# A nanobody against a bacterial plasmid stabilization system protein

The site on this bacterial plasmid stabilization system protein combines helix and strand, with nonpolar side chains lying among charged and polar ones. The chemical problem is to cover such a mixed surface closely while compensating any polar group that loses its water.

Target sequence: MRALKWTSKALSDLARLFEFLAPVNRSAAARTVQSLTRAPETLLANPRIGEQLEEFQPRDVRRLLVGPYEMRYEIQGMTLYILRVWHVREDR

Starting nanobody: EVQLVESGGGVVQPGGSLRLSCAASGFTFSDNVMYWYRQAAGIERELIASIFGELITGYVDSVKGRFTISRDNSENTMYLQMNSLRAEDTGLYYCAAASEGSGYSLFGIDADYWGQGTLVTVSS

Every structure and binding effect described here is computed, not measured. Residues are numbered sequentially along each chain, not by an antibody scheme. All edits are to the binder, in its recognition loops CDR1, CDR2 and CDR3, and each trial is compared with the parent, the best design so far.

Trial 1. L55Y and Y59Q alter CDR2 of the starting design, which has no reliable pose from which to read contacts. Once they are made, the predicted interaction is strengthened, and the variant becomes the parent. Tyr55 rests against target Phe18, and Gln59 forms a backbone hydrogen bond with target Arg38. Either edit could be responsible.

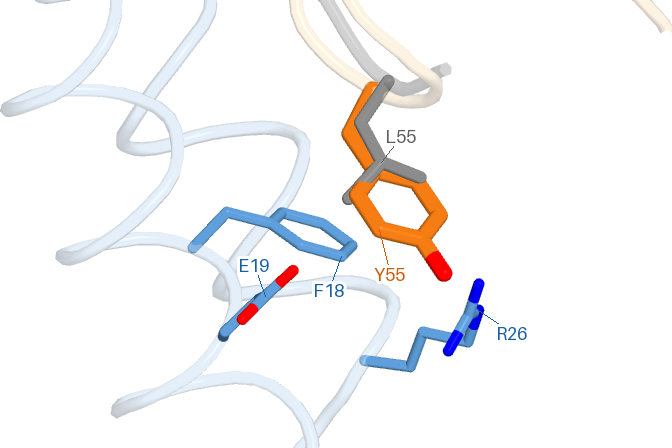
L55Y near Phe18, Glu19 and Arg26, with the old side chain gray, the new one orange and the target residues blue. These views use one predicted model apiece and draw its polar contacts as dashes; a bond that most other predictions lack is treated as absent in the text.

Trial 2. F52Y in CDR2 and Y104D in CDR3 change two rings that contact target Leu11; Tyr104 also pairs its backbone with that of target Trp6. Predicted affinity is severely compromised. No dependable pose emerges, but both edits plausibly bring too much polarity to the leucine.

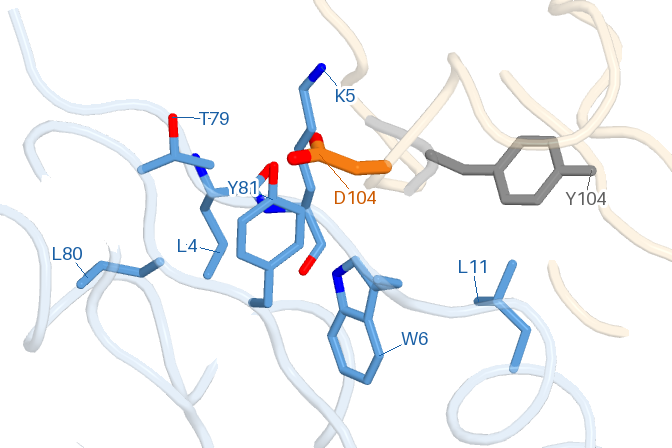
Y104D, laid onto the parent's pose, near target Lys5, Trp6 and Leu11.

Trial 3. F107L and D110E fall in CDR3, where Phe107 lies against target Thr37 and Arg38 and Asp110 forms a salt bridge with target Lys5. The modelled interface is worse than the parent's. Both edits preserve chemical class, which suggests that shape or reach matters at one position at least.

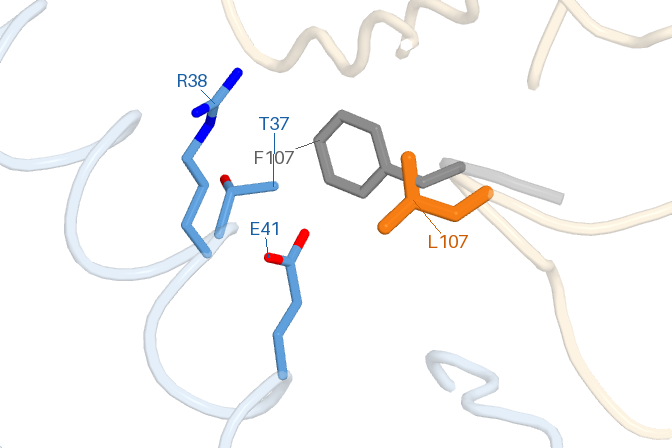
F107L beside target Thr37, Arg38 and Glu41.

Trial 4. D31F changes a CDR1 residue with no lasting contact, and Y55G removes the ring touching target Phe18. Computed affinity decreases. Glycine may cost packing and loosen CDR2, though its effect cannot be separated from that of D31F.

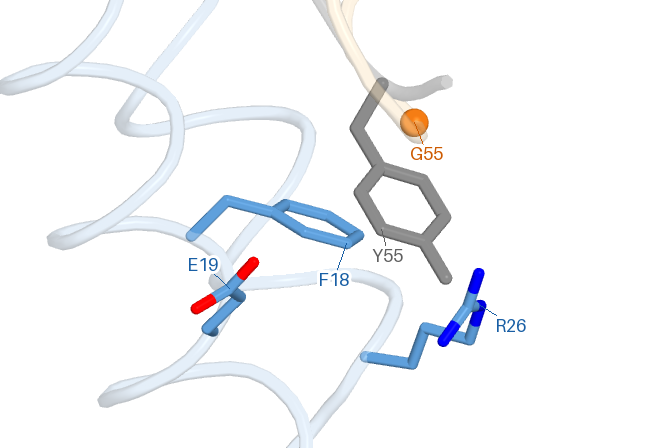
Y55G near target Phe18, Glu19 and Arg26.

Trial 5. Y104E replaces the ring on target Leu11, and D110W replaces the salt-bridge partner of target Lys5. With both in place, the predicted interaction is badly undermined. Charge beside a nonpolar residue and the loss of an ion pair are both plausible causes.

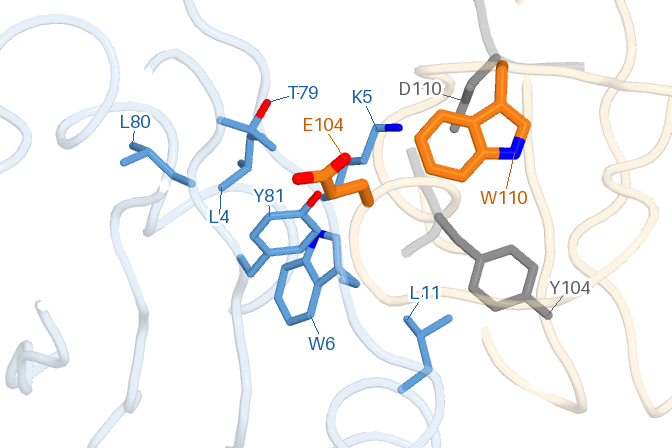
Y104E and D110W, laid onto the parent's pose, near target Lys5, Trp6 and Leu11.

Trial 6. Y55R alters the contact with target Phe18, and F107W the contact with target Thr37 and Arg38. Expected affinity is compromised. Arginine may be too polar for its surroundings, or tryptophan too bulky for the available space.

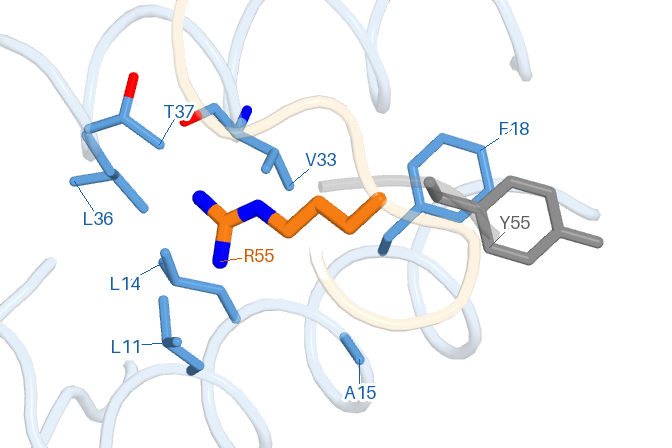
Y55R, laid onto the parent's pose, among target Leu14, Ala15, Phe18 and Val33.

Trial 7. F52Y adds a hydroxyl to the ring on target Leu11, while Y55H substitutes imidazole for the ring on target Phe18. The modelled interface is far worse than the parent's. Both positions stay aromatic, so a ring alone seems insufficient, and added polarity may be the cost.

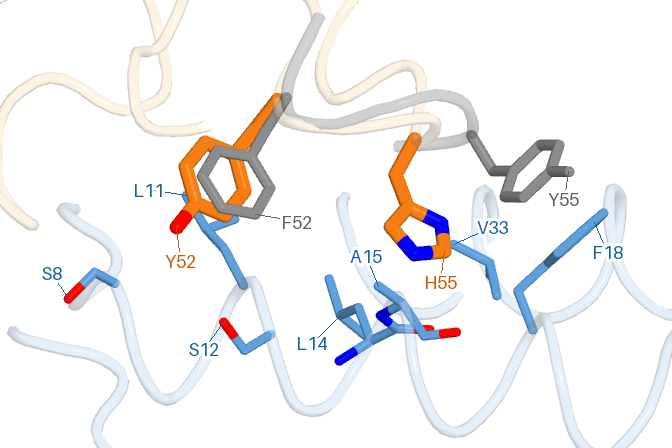
Y55H and F52Y, laid onto the parent's pose, near target Leu11, Ala15 and Phe18.

Trial 8. F52M, on its own, exchanges the ring against target Leu11 for a flexible thioether chain. Predicted affinity falls steeply. Methionine is also nonpolar, so the position probably depends on phenylalanine's flat, rigid shape as well as its hydrophobicity.

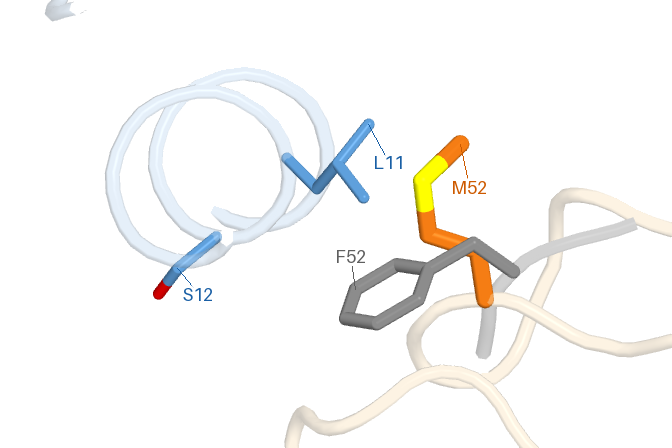
F52M beside target Leu11 and Ser12.

Trial 9. S102R and S105F enlarge two CDR3 serines: Ser102 lies against target Tyr81 and hydrogen-bonds to it, while Ser105 grazes target Leu4. Once they are made, the computed interaction is greatly weakened. A lost hydrogen bond or crowding against the target's strands could account for this.

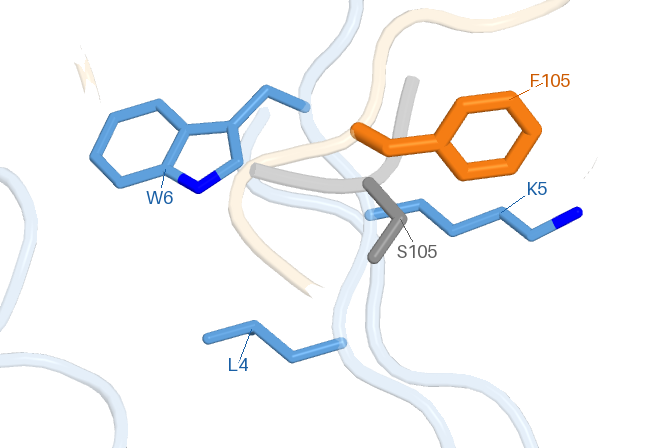
S105F, laid onto the parent's pose, near target Leu4, Lys5 and Trp6.

Trial 10. T57N changes a CDR2 residue in faint contact with target Thr37, and D110Y removes the carboxylate paired with target Lys5. Predicted affinity is heavily compromised. The missing charge is a reasonable suspect, although Asn57 may contribute.

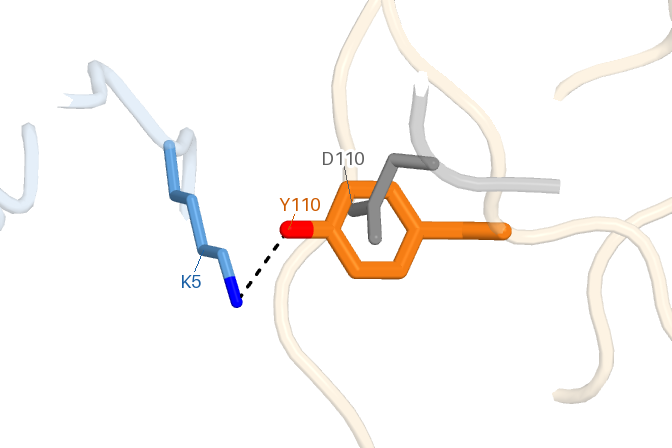
D110Y beside target Lys5.

Trial 11. I56V shortens a CDR2 side chain resting on target Leu14 and Ala15, and S105V replaces the serine that grazes target Leu4. The modelled interface is better than the parent's, and both edits are carried forward. Val56 only brushes target Val33 and Gln34, while Val105 settles against target Lys5. Elsewhere, Tyr55 gains contact with target Ala15, Thr57 a backbone hydrogen bond to target Thr37, and Glu100 a hydrogen bond to target Ser8. The loops appear to reseat, though neither edit can be credited alone.

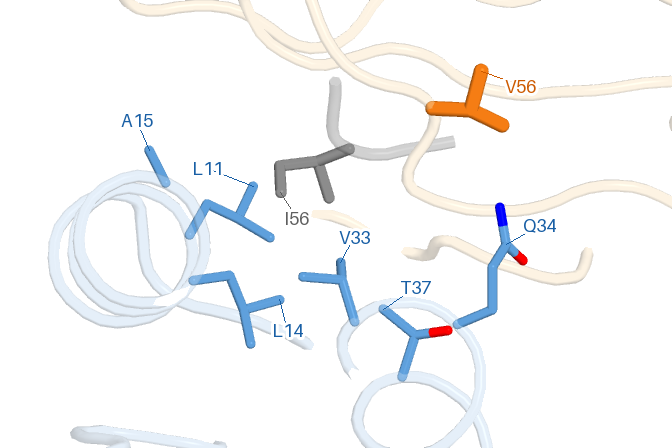
I56V among target Leu14, Ala15, Val33 and Gln34.

Trial 12. T57H in CDR2 and E100L in CDR3 replace the hydrogen-bond partners of target Thr37 and Ser8, respectively. Computed affinity drops sharply. Leucine cannot accept hydrogen bonds as a carboxylate does, and histidine's bulk may displace the backbone at position 57.

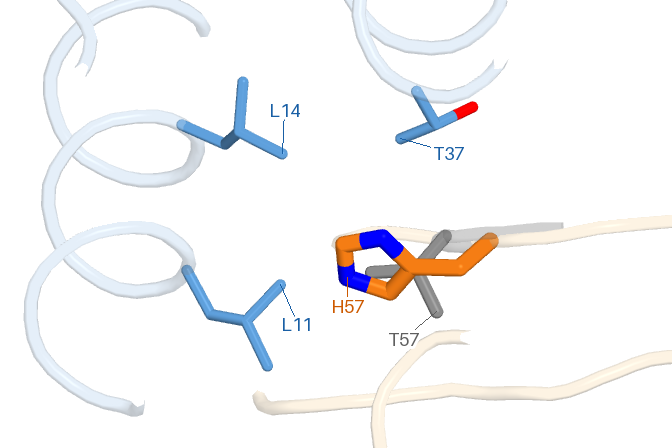
T57H, laid onto the parent's pose, near target Leu11, Leu14 and Thr37.

Trial 13. Y104R replaces the ring against target Ser8 and Leu11, and F107E the ring against target Thr37 and Arg38. With these edits, the predicted interaction is severely undermined. Both put charges, which are costly to strip of water, where rings probably provide useful packing.

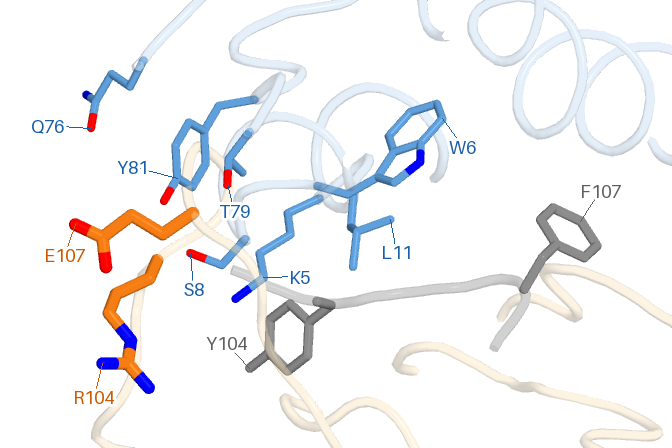
Y104R and F107E, laid onto the parent's pose, with target Trp6, Ser8 and Leu11.

Trial 14. F52Y modifies the ring on target Leu11, and G103D adds a side chain where CDR3 skims target Lys5 and Trp6. Expected affinity is greatly compromised. Aspartate may crowd the strand. Each variant with Tyr52 has also fared very poorly, but always with a second edit, so the hydroxyl's role remains uncertain.

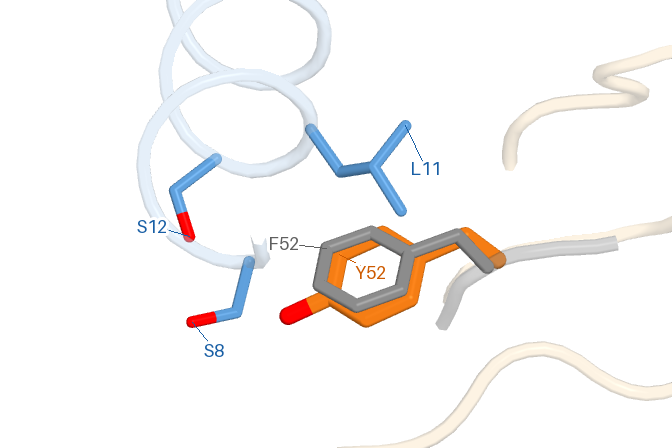
F52Y, laid onto the parent's pose, near target Ser8, Leu11 and Ser12.

Trial 15. Y55L restores the starting leucine, replacing a tyrosine that now contacts target Leu14 and Ala15 and hydrogen-bonds to the backbone of target Leu11 and Ala15. The modelled interface is far better, and this variant becomes the parent. Leu55 nestles among target Leu14, Ala15, Phe18 and Val33. A branched aliphatic side chain apparently fits this nonpolar patch well enough to outweigh the lost hydrogen bonds. The gain in trial 1 may therefore come from Y59Q, although the surroundings have since changed.

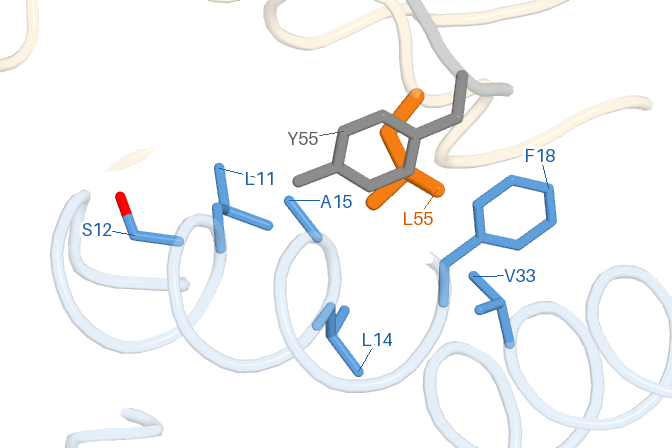
Y55L among target Leu14, Ala15, Phe18 and Val33.

Trial 16. F107D puts a carboxylate in place of the ring against target Thr37 and Arg38. Predicted affinity decreases. Asp107 lies near the like charge of target Glu41, and Thr57 loses its backbone hydrogen bond. Repulsion and lost packing seem to outweigh a new salt bridge from binder Asp61 to target Arg38 and a hydrogen bond from binder Lys64 to target Gln34.

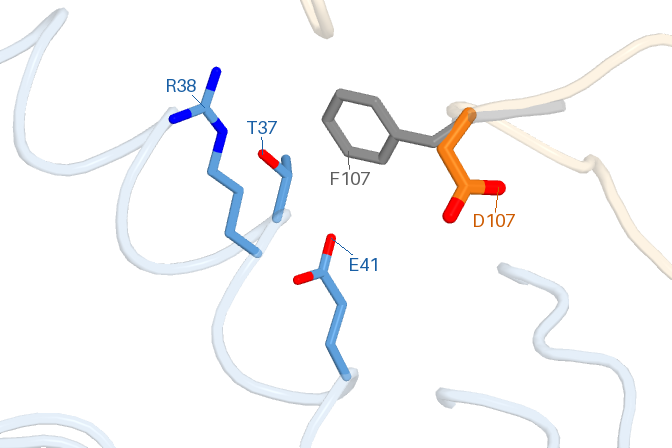
F107D beside target Thr37, Arg38 and Glu41.

Trial 17. L55Y replaces the leucine in the target's nonpolar patch, and Y104R the ring on target Ser8 and Leu11. Once they are made, the computed interaction is greatly weakened. The pose is uncertain, but the first edit undoes trial 15, and the second probably sacrifices further packing.

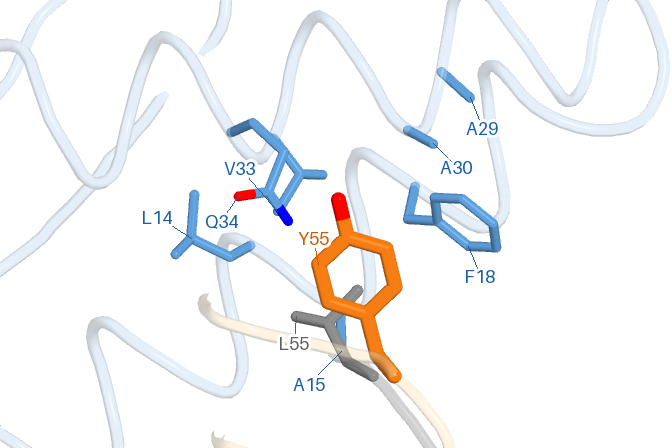
L55Y, laid onto the parent's pose, among target Leu14, Ala15, Phe18 and Val33.

Trial 18. D110Y alone replaces an aspartate that now makes only marginal contact with target Lys5. Predicted affinity is severely compromised. Tyr110 finds no steady partner, and Val105 loses its contact with that lysine. These small changes hardly explain so large an effect; the aspartate may supply longer-range attraction or help shape CDR3.

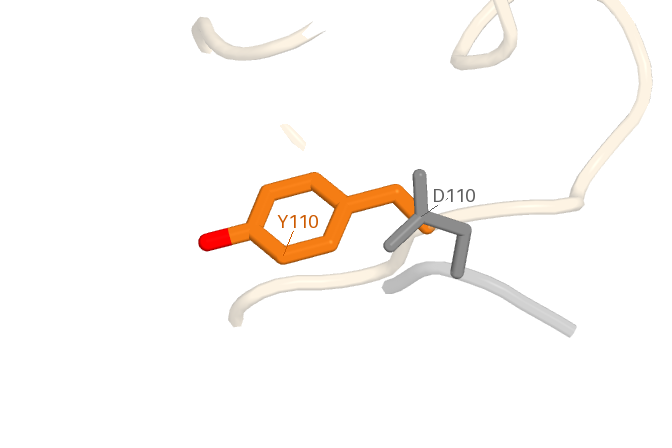
D110Y, with the parent laid onto the new pose and no target residue close enough to draw.

Trial 19. L55G removes the side chain in the nonpolar patch, and V105S returns the residue against target Lys5 to serine. The modelled interface is far worse than the parent's. Gly55 scarcely reaches target Phe18 and Val33, Ser105 grazes target Leu4, and Thr57 loses its backbone hydrogen bond. Val56 moves against target Leu14, Ala15 and Val33, apparently without making up for the lost packing.

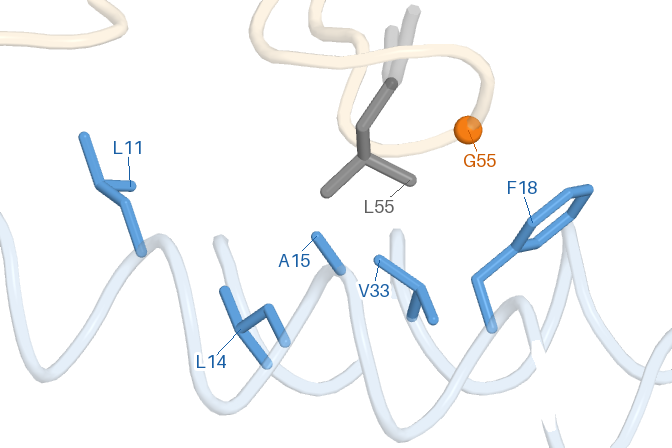
L55G among target Leu14, Ala15, Phe18 and Val33.

The best design is that of trial 15, which differs from the start by I56V, Y59Q and S105V. It is predicted to bind far better than the start, and its interface is modelled with confidence.

Final sequence: EVQLVESGGGVVQPGGSLRLSCAASGFTFSDNVMYWYRQAAGIERELIASIFGELVTGQVDSVKGRFTISRDNSENTMYLQMNSLRAEDTGLYYCAAASEGSGYVLFGIDADYWGQGTLVTVSS

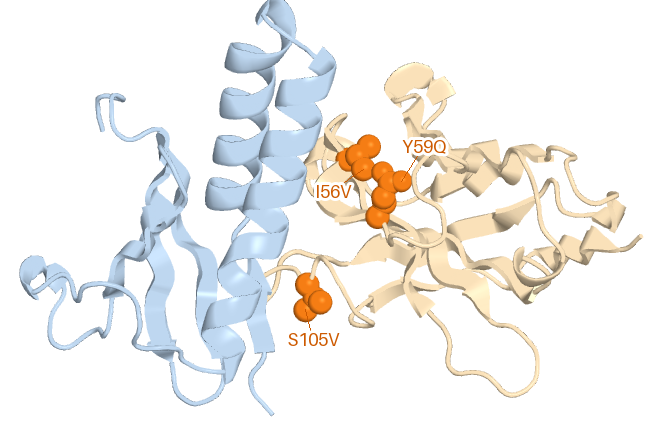
The final complex, with the target pale blue, the binder pale orange and the side chains that differ from the start as orange spheres.

Against the target's helices, the predictions favor nonpolar side chains of particular shapes: Leu55 in the patch formed by target Leu14, Ala15, Phe18 and Val33, Phe52 on target Leu11, and Phe107 on target Thr37 and Arg38. Binder Leu106, never varied, touches target Trp6, Leu11 and Thr37. Along the strands, they favor Tyr104, which pairs with the backbone of target Trp6 while covering target Ser8 and Leu11, flanked by compact residues: Ser102 by target Lys5 and Tyr81, Gly103, and Val105 on that same lysine. Thr57 and Glu100 add hydrogen bonds to target Thr37 and Ser8, and aspartate is preferred at position 110 despite its slight contact.

Single edits argue against methionine at binder position 52, tyrosine at 55 or 110, and aspartate at 107, near target Glu41. Paired edits suggest, less firmly, avoiding charge at 104, added polarity at 52, glycine or polar residues at 55, and bulky side chains where CDR3 runs close to the target's strands.